# Changing a nanobody against a SPOR domain

The surface this nanobody covered was mostly β-strand, with neighbouring loops and the edge of a helix, and it mixed hydrophobic patches with charges of both signs. It belonged to a SPOR domain-containing protein from Rhodobacterales. All structures and binding effects described here were computed, and none were measured.

Target sequence: MKASLSAEDAAVTAAIDAVSRQLSAAVTREVPADTIPKGTRLVQLGAFDSPEIAREQWDKLNRRFAVYLGSKDRVVQKATSGGRVFYRLRAMGFEDIADARRFCSALVSEKADCIPVVTR

Starting nanobody: QVQLVESGGGLVQAGGSLRLSCAASGRTDYVKTMGWFRQAPGKERESVAAIRWSDGRTHYADSVKGRFTISRDNSKNTVYLQMNSLKPEDTAVYYCAATHLSRHLGEEDYLYWGQGTQVTVSS

Co-folded model of the target and the binder:
């Protein structure tokens, strides 16, 4: 009786891929906004009333968009507008503007907020 | 992708009124927030007003609160800025802007920009 090695190999490969994605999502690196070089290509995923809410949104987005977001660094940037303090949620790890635009096109097509930005 | 065309700028006496319009066309179904910015000569471009498309929530710069009103017409994909009690300090090029973000903070939060319309307030 011959055992099918290709079916077992496919299942092992899928399990390895799933574990790899889980490990990437579970290890979120956060980069302090004030350390990011001027001219760095980022994307903005939203703005929130506290850094804790921004980080909760990151985790939600990362579960939904793990293929895109799992390799990116989280950035939480404090900002002030109209006398009110907000926290921008951004992602870092884009090679160029085209890379950031492709990322945002994927999220926007699924009704998620996203714009490409550049640090100043 | 999204084109914005401003109109309604011009010359007006201090104390007067002017209404700006911004017509949006193209892929407007993904636009979530629209706003107005202005830039006076030698100054940085600044936010004036913003409106969220889904619920009409608005934001205003302190310098224009009580004098300017942003509004929208969903049937025309058009945003308006009603400017009352105009001052010489309001003289600037006014830009319409749009974004895929549900929350406005400032200039860097906007993707699409109009060409601008000049507003000049004489004393």
């Amino acid at each position: 009786m011959k055992a099918s090695l290709s079916a077992e190999d496919a299942a092992v490969t899928a399990a390895i891929d799933a574990v790899s994605r889980q490990l990437s999502a579970a290890v979120t690196r956060e980069v302090p906004a004030d350390t990011i070089p001027k001219g760095t290509r980022l994307v903005q995923l939203g703005a929130f009333d506290s850094p804790e809410i921004a980080r909760e949104q990151w985790d939600k987005l990362n579960r939904r968009f793990a293929v895109y977001l799992g390799s990116k660094d989280r950035v939480v940037q404090k900002a002030t507008s109209g006398g009110r303090v907000f926290y921008r949620l951004r992602a870092m790890g884009f090679e160029d503007i085209a890379d950031a635009r492709r990322f945002c096109s994927a999220l926007v097509s699924e009704k998620a907020d996203c714009i490409p930005v550049v640090t100043r | 992708q999204v084109q914005l065309v401003e109109s309604g700028g011009g010359l007006v006496q201090a104390g007067g009124s002017l209404r700006l319009s911004c017509a949006a066309s193209g892929r407007t179904d993904y636009v979530k927030t629209m706003g107005w910015f202005r830039q006076a000569p030698g100054k940085e471009r600044e936010s004036v007003a913003a409106i969220r498309w889904s619920d009409g929530r608005t934001h205003y710069a302190d310098s224009v609160k009580g004098r300017f009103t942003i509004s929208r017409d969903n049937s025309k994909n058009t945003v308006y800025l009603q400017m009352n009690s105009l001052k010489p300090e309001d003289t600037a090029v006014y830009y319409c802007a749009a974004t895929h973000l549900s929350r406005h903070l400032g200039e860097e939060d906007y993707l699409y920009w109009g060409q601008g319309t000049q507003v000049t307030v004489s004393s």

Numbering ran sequentially along each chain, with no antibody scheme. The binder began by making contact mainly through its CDR3 loop, helped by CDR1. Each design changed the template, meaning the best binder up to that point. Changes always refer to binder residues.

1. R103M/D109Y, both in CDR3, sharply reduced predicted binding. R103 had rested against the target's A47 and F86 and formed a salt bridge with its D49, while D109 had paired with target R88 and hydrogen-bonded to Q44. The design had no reliable bound position. Losing two charge pairs was a plausible cause, though the changes could not be judged separately.

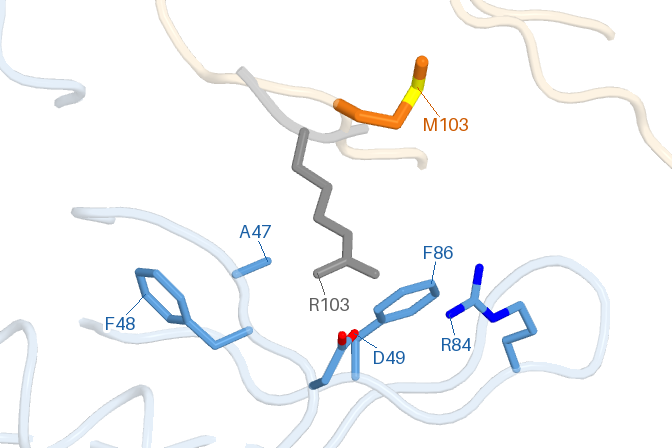
R103M laid onto the template's pose near target A47, D49 and F86, with the old side chain gray, the new one orange and target residues blue. These views use one predicted model apiece and draw its polar contacts as dashes; only those that persist from model to model count as bonds in the text.

2. With E108Y in CDR3, the design was far inferior by the score. The glutamate had lain against the target's R88 in a salt bridge. Tyrosine is neutral and bulkier, and either property may explain why no dependable complex emerged. The starting template stayed.

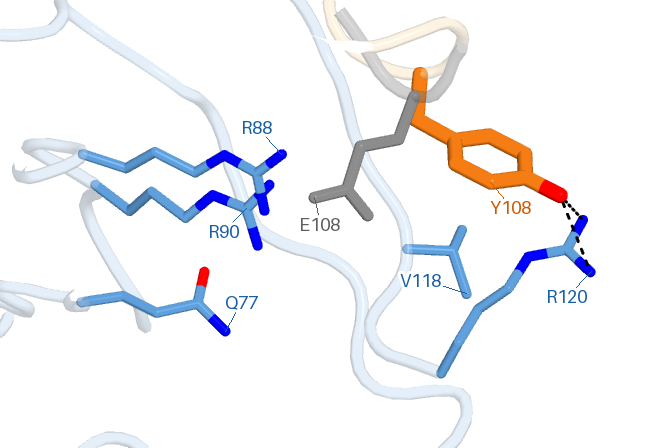
E108Y beside target R88, R90 and R120.

3. Predicted binding was greatly reduced by L101K/L105N. These CDR3 leucines had covered separate patches of the target: L101 touched Q44, D113, C114 and I115, while L105 touched A47, S81, F86 and R88. Polar replacements probably suited such close packing poorly, and the binder's placement became uncertain.

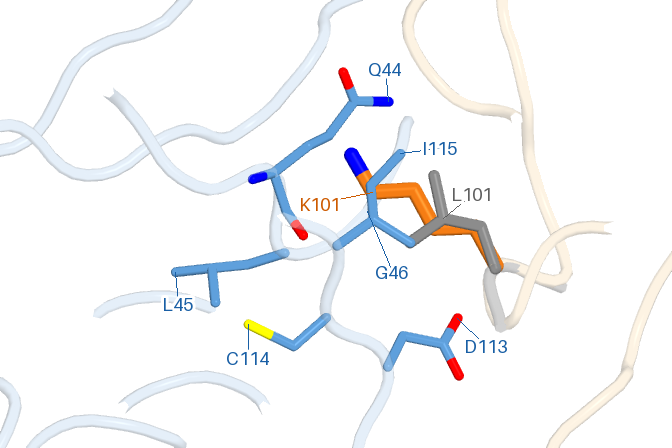
L101K laid onto the template's pose near target Q44, D113, C114 and I115.

4. L101K alone was also far inferior by the score, with no convincing docked structure. This change was therefore enough to do the damage without L105N. Although the target's acidic D113 was nearby, the site appeared to favor leucine's compact hydrocarbon over a long, charged side chain.

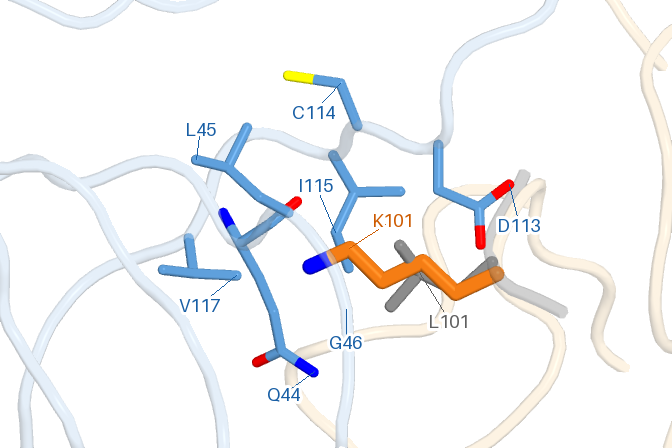
L101K on the template's pose, with target Q44, G46, C114 and I115.

5. Y30I, in CDR1, improved predicted binding and became the template. Both tyrosine and isoleucine leaned on V108 in the target's helix. A smaller, branched hydrocarbon may have fitted better against valine, but the unchanged contact did not itself explain the gain.

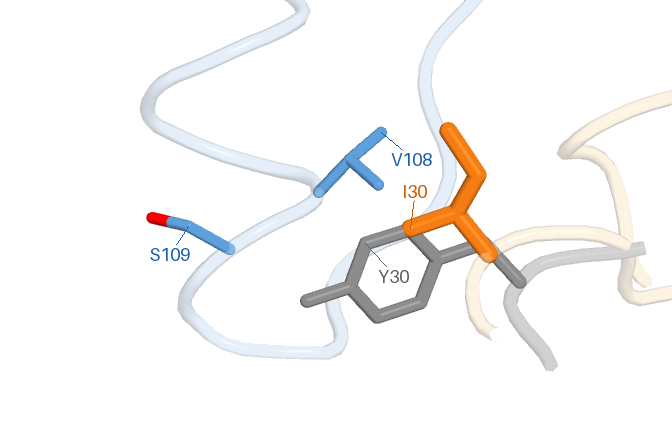
Y30I next to target V108 and S109.

6. The CDR3 combination R103M/D109T/L111V left predicted binding much reduced. It removed the charges that had paired with the target's D49 and R88, and shortened the leucine lying on its I115 and P116. No trustworthy complex was found, and the loss could not be assigned to one change.

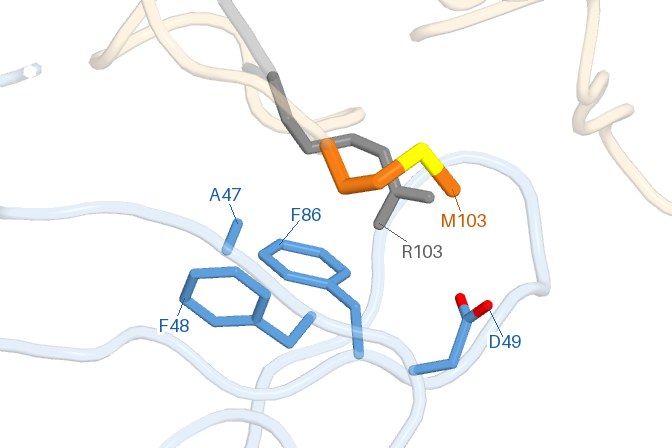
R103M near target A47, F48, D49 and F86.

7. E108L/D109W/L111V proved far inferior by the score. Both binder acids that had faced the target's R88 became hydrophobic, and the side chain over its I115 shrank. Leaving the arginine without a counter-charge may have contributed to the lack of a well-defined binding position.

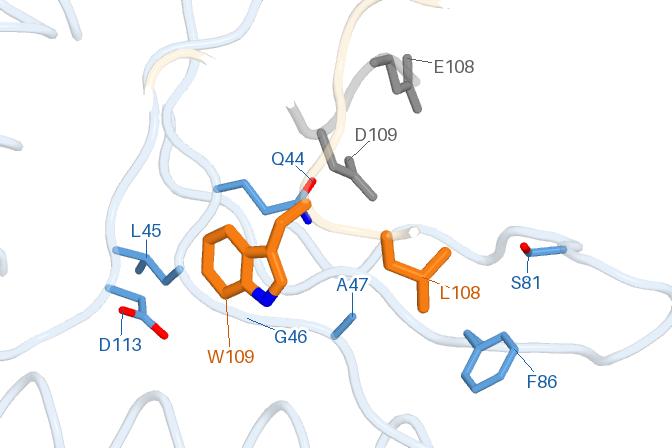
D109W and E108L, with target Q44, A47, S81 and F86.

8. After R57S in CDR2, predicted binding was reduced. Neither arginine nor serine touched the target consistently. Elsewhere, the binder's L111 lost contact with target P116, which suggested an indirect effect, but the contacts offered no clear mechanism. The Y30I template was kept.

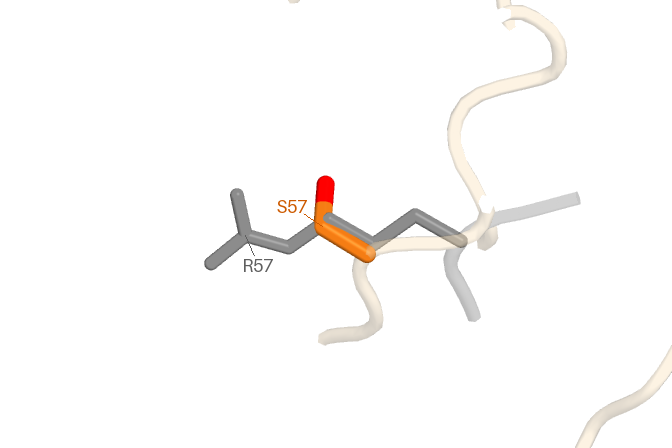
R57S, with no target residue close enough to be drawn.

9. E108Q was inferior by the score. Glutamine still lay against the target's R88, but the salt bridge was gone. Because glutamine nearly matches glutamate in shape, this comparison pointed to the negative charge as valuable. Tyrosine's larger penalty in design 2 may have reflected a poor fit on top of the lost charge.

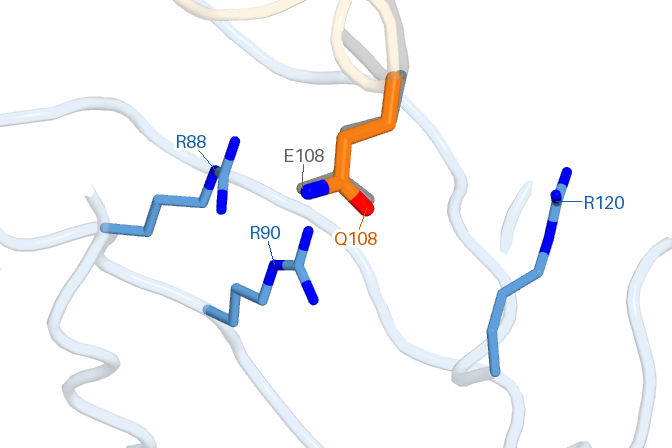
E108Q facing target R88, R90 and R120.

10. S102Q/E108V brought a large reduction in predicted binding. In CDR3, S102 had hydrogen-bonded to the target's D113 through both backbone and side chain, a short-range arrangement that the longer glutamine might have disturbed. Valine also removed the charge facing target R88. The design could not be placed with confidence.

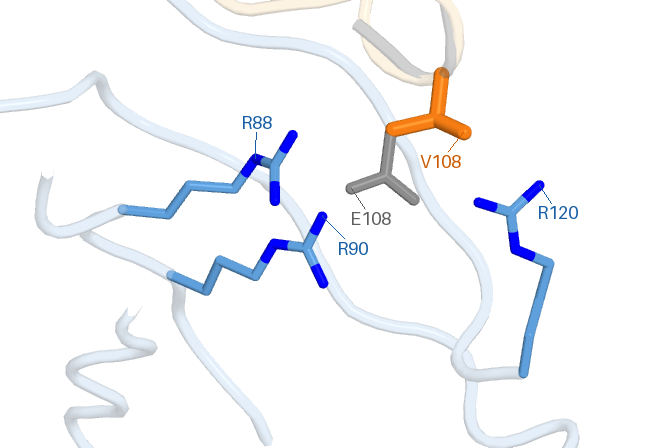
E108V laid onto the template's pose near target R88, R90 and R120.

11. By the score, L101H/E108R was far inferior to the template. Histidine put a polar ring where leucine had met the target's C114 and I115, and arginine put a positive charge where glutamate had paired with its R88. Poor packing, repulsion or both could explain the absence of a reliable complex.

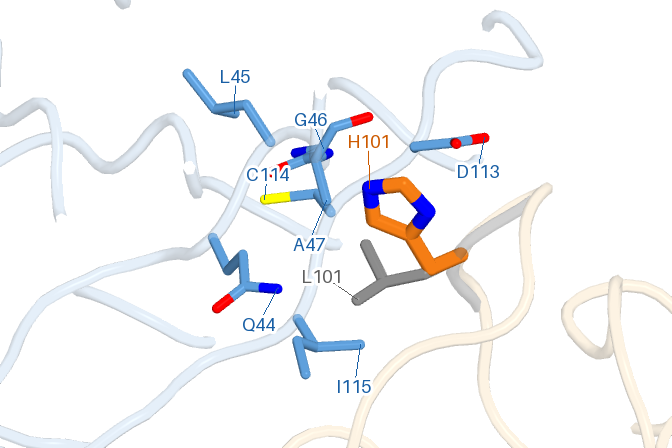
L101H laid onto the template's pose among target Q44, D113, C114 and I115.

12. Predicted binding was heavily reduced for L101P/R103T/D109I. The charged partners of target D49 and R88 were both removed, and proline restricted the CDR3 backbone where leucine had packed against target I115. With so much altered, the uncertain docking could not be traced to one residue.

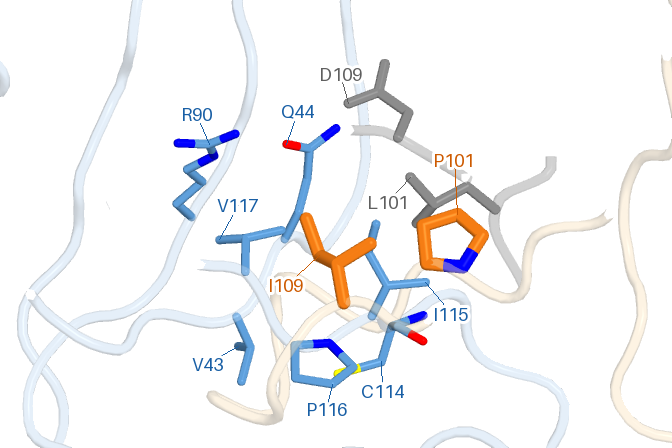
L101P and D109I laid onto the template's pose near target Q44, R90, C114 and I115.

13. K32R/L101F/D109N came out far inferior by the score. K32 in CDR1 had formed a salt bridge with the target's D113 and a hydrogen bond to the backbone of its K111. Arginine kept that charge but altered the geometry, phenylalanine added bulk at 101, and asparagine neutralized a partner of target R88. Each was a chemically modest swap, yet together they gave no credible bound structure.

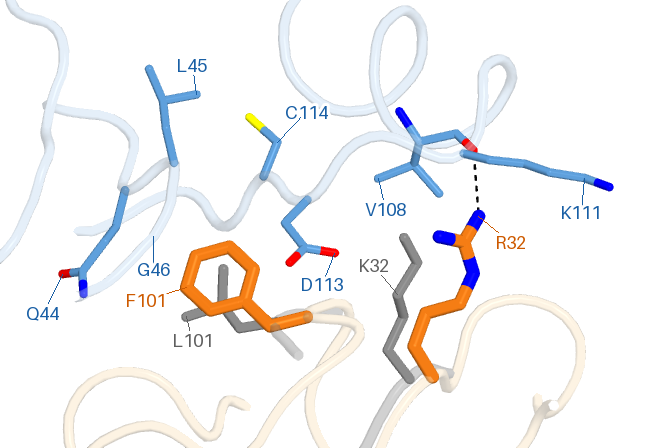
L101F and K32R around target Q44, V108, K111 and D113.

14. With K32L/S102T/R103G, predicted binding was again strongly reduced. The binder gave up its salt bridges to target D113 and D49, and the serine that had hydrogen-bonded to D113 gained a methyl group. Glycine may also have loosened the loop. No position on the target was predicted with confidence.

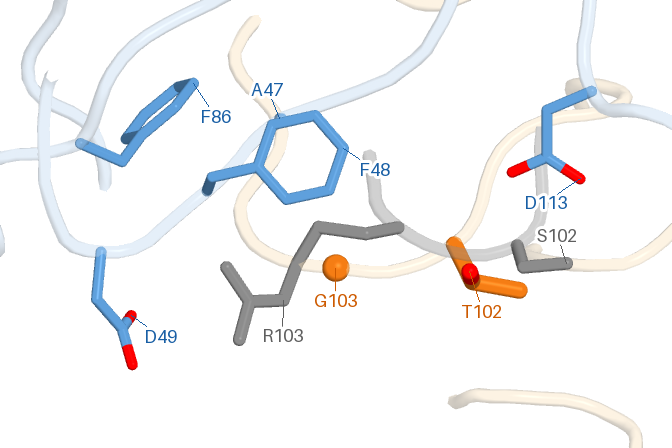
R103G and S102T near target A47, D49, F86 and D113.

15. H100M/G106L/L111I, all in CDR3, was superior by the score and became the template. Methionine kept histidine's contacts with the target's V108 and I115. L106 reached target F86, where glycine had made no lasting contact, while I111 no longer held onto target I115 and P116. The binder's R103 also slipped off target A47, and D109 lost its hydrogen bond to target Q44. The new hydrophobic contact may have outweighed these losses, but no change was tested alone.

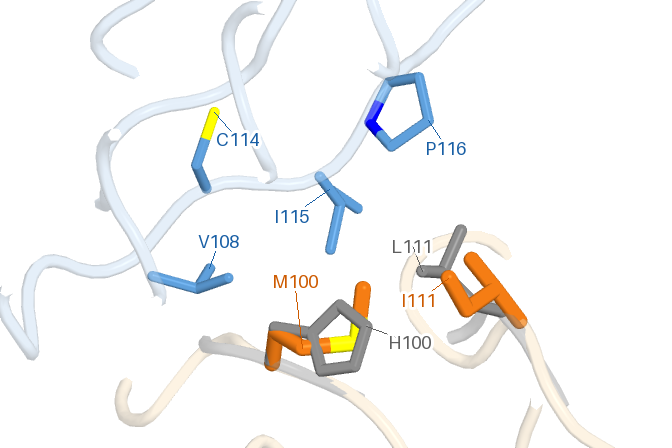
H100M and L111I near target V108, C114, I115 and P116.

16. M100P/L101Y/R103I drastically reduced predicted binding. Proline replaced the methionine on the target's V108 and I115, tyrosine brought a large ring to the neighbouring leucine site, and isoleucine removed the charge paired with target D49. Any of these might have accounted for the failure to dock reliably.

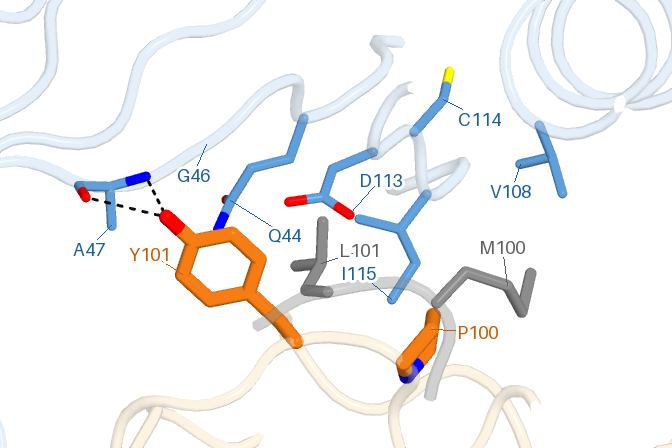
L101Y and M100P near target Q44, V108, D113 and I115.

17. Predicted binding was improved by M100H/H104P, which was carried forward. The restored histidine at 100 touched the same target residues, V108 and I115. H104 in CDR3 had contacted the target's A47, F48 and F86 and hydrogen-bonded to its D49, whereas proline made no persistent contact. Its neighbours gained, however: R103 returned to target A47, and L105 picked up packing on target F86 and a backbone hydrogen bond to S81. Proline may have held the loop in a favorable shape, though its effect was not separated from that of M100H.

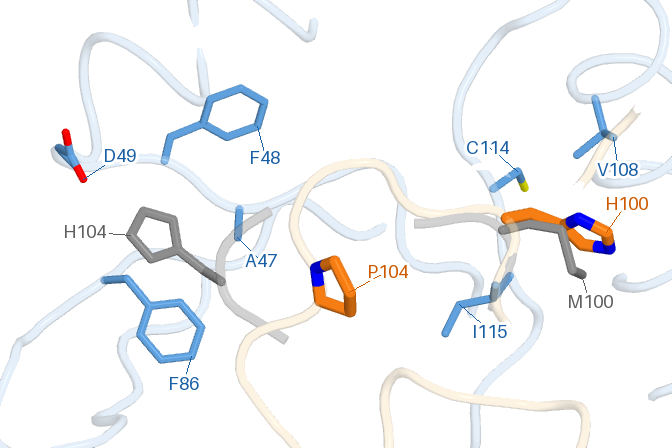
M100H and H104P with target A47, D49, F86, V108 and I115.

Design 17 was the best overall. It differed from the start by Y30I/H104P/G106L/L111I, was far superior by the score, and had a confidently predicted interface.

Final nanobody: QVQLVESGGGLVQAGGSLRLSCAASGRTDIVKTMGWFRQAPGKERESVAAIRWSDGRTHYADSVKGRFTISRDNSKNTVYLQMNSLKPEDTAVYYCAATHLSRPLLEEDYIYWGQGTQVTVSS

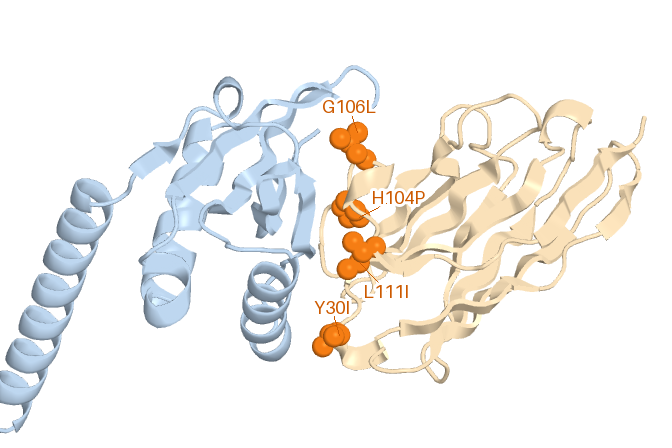
The final complex, with the target pale blue, the binder pale orange and side chains that differ from the start as orange spheres.

For this target, the predictions favored hydrophobic packing framed by matched charges. The best-supported preferences, each from a single change, were leucine over lysine at binder 101 against target C114 and I115, glutamate at 108 facing target R88, and isoleucine over tyrosine at 30 against target V108. In the final model, E108 also paired with target R90 and R120.

Other preferences rested on combined changes and were less certain. The favored designs kept K32 and a small hydrogen-bonding S102 at target D113, a positive R103 at target D49, and D109, which ended up hydrogen-bonded to target Q44. Leucines at binder 105 and 106 covered target F86, and I111 touched target I115 in the final model. Histidine or methionine served at 100, and proline was accommodated at 104.

The predictions argued against neutralizing or reversing the charge at 108, putting lysine at 101, or stripping several charge pairs at once. Every design with a ring at 101 also fared badly, though always alongside other changes. Even the binder's R57, which made no steady contact, was better kept than replaced by serine.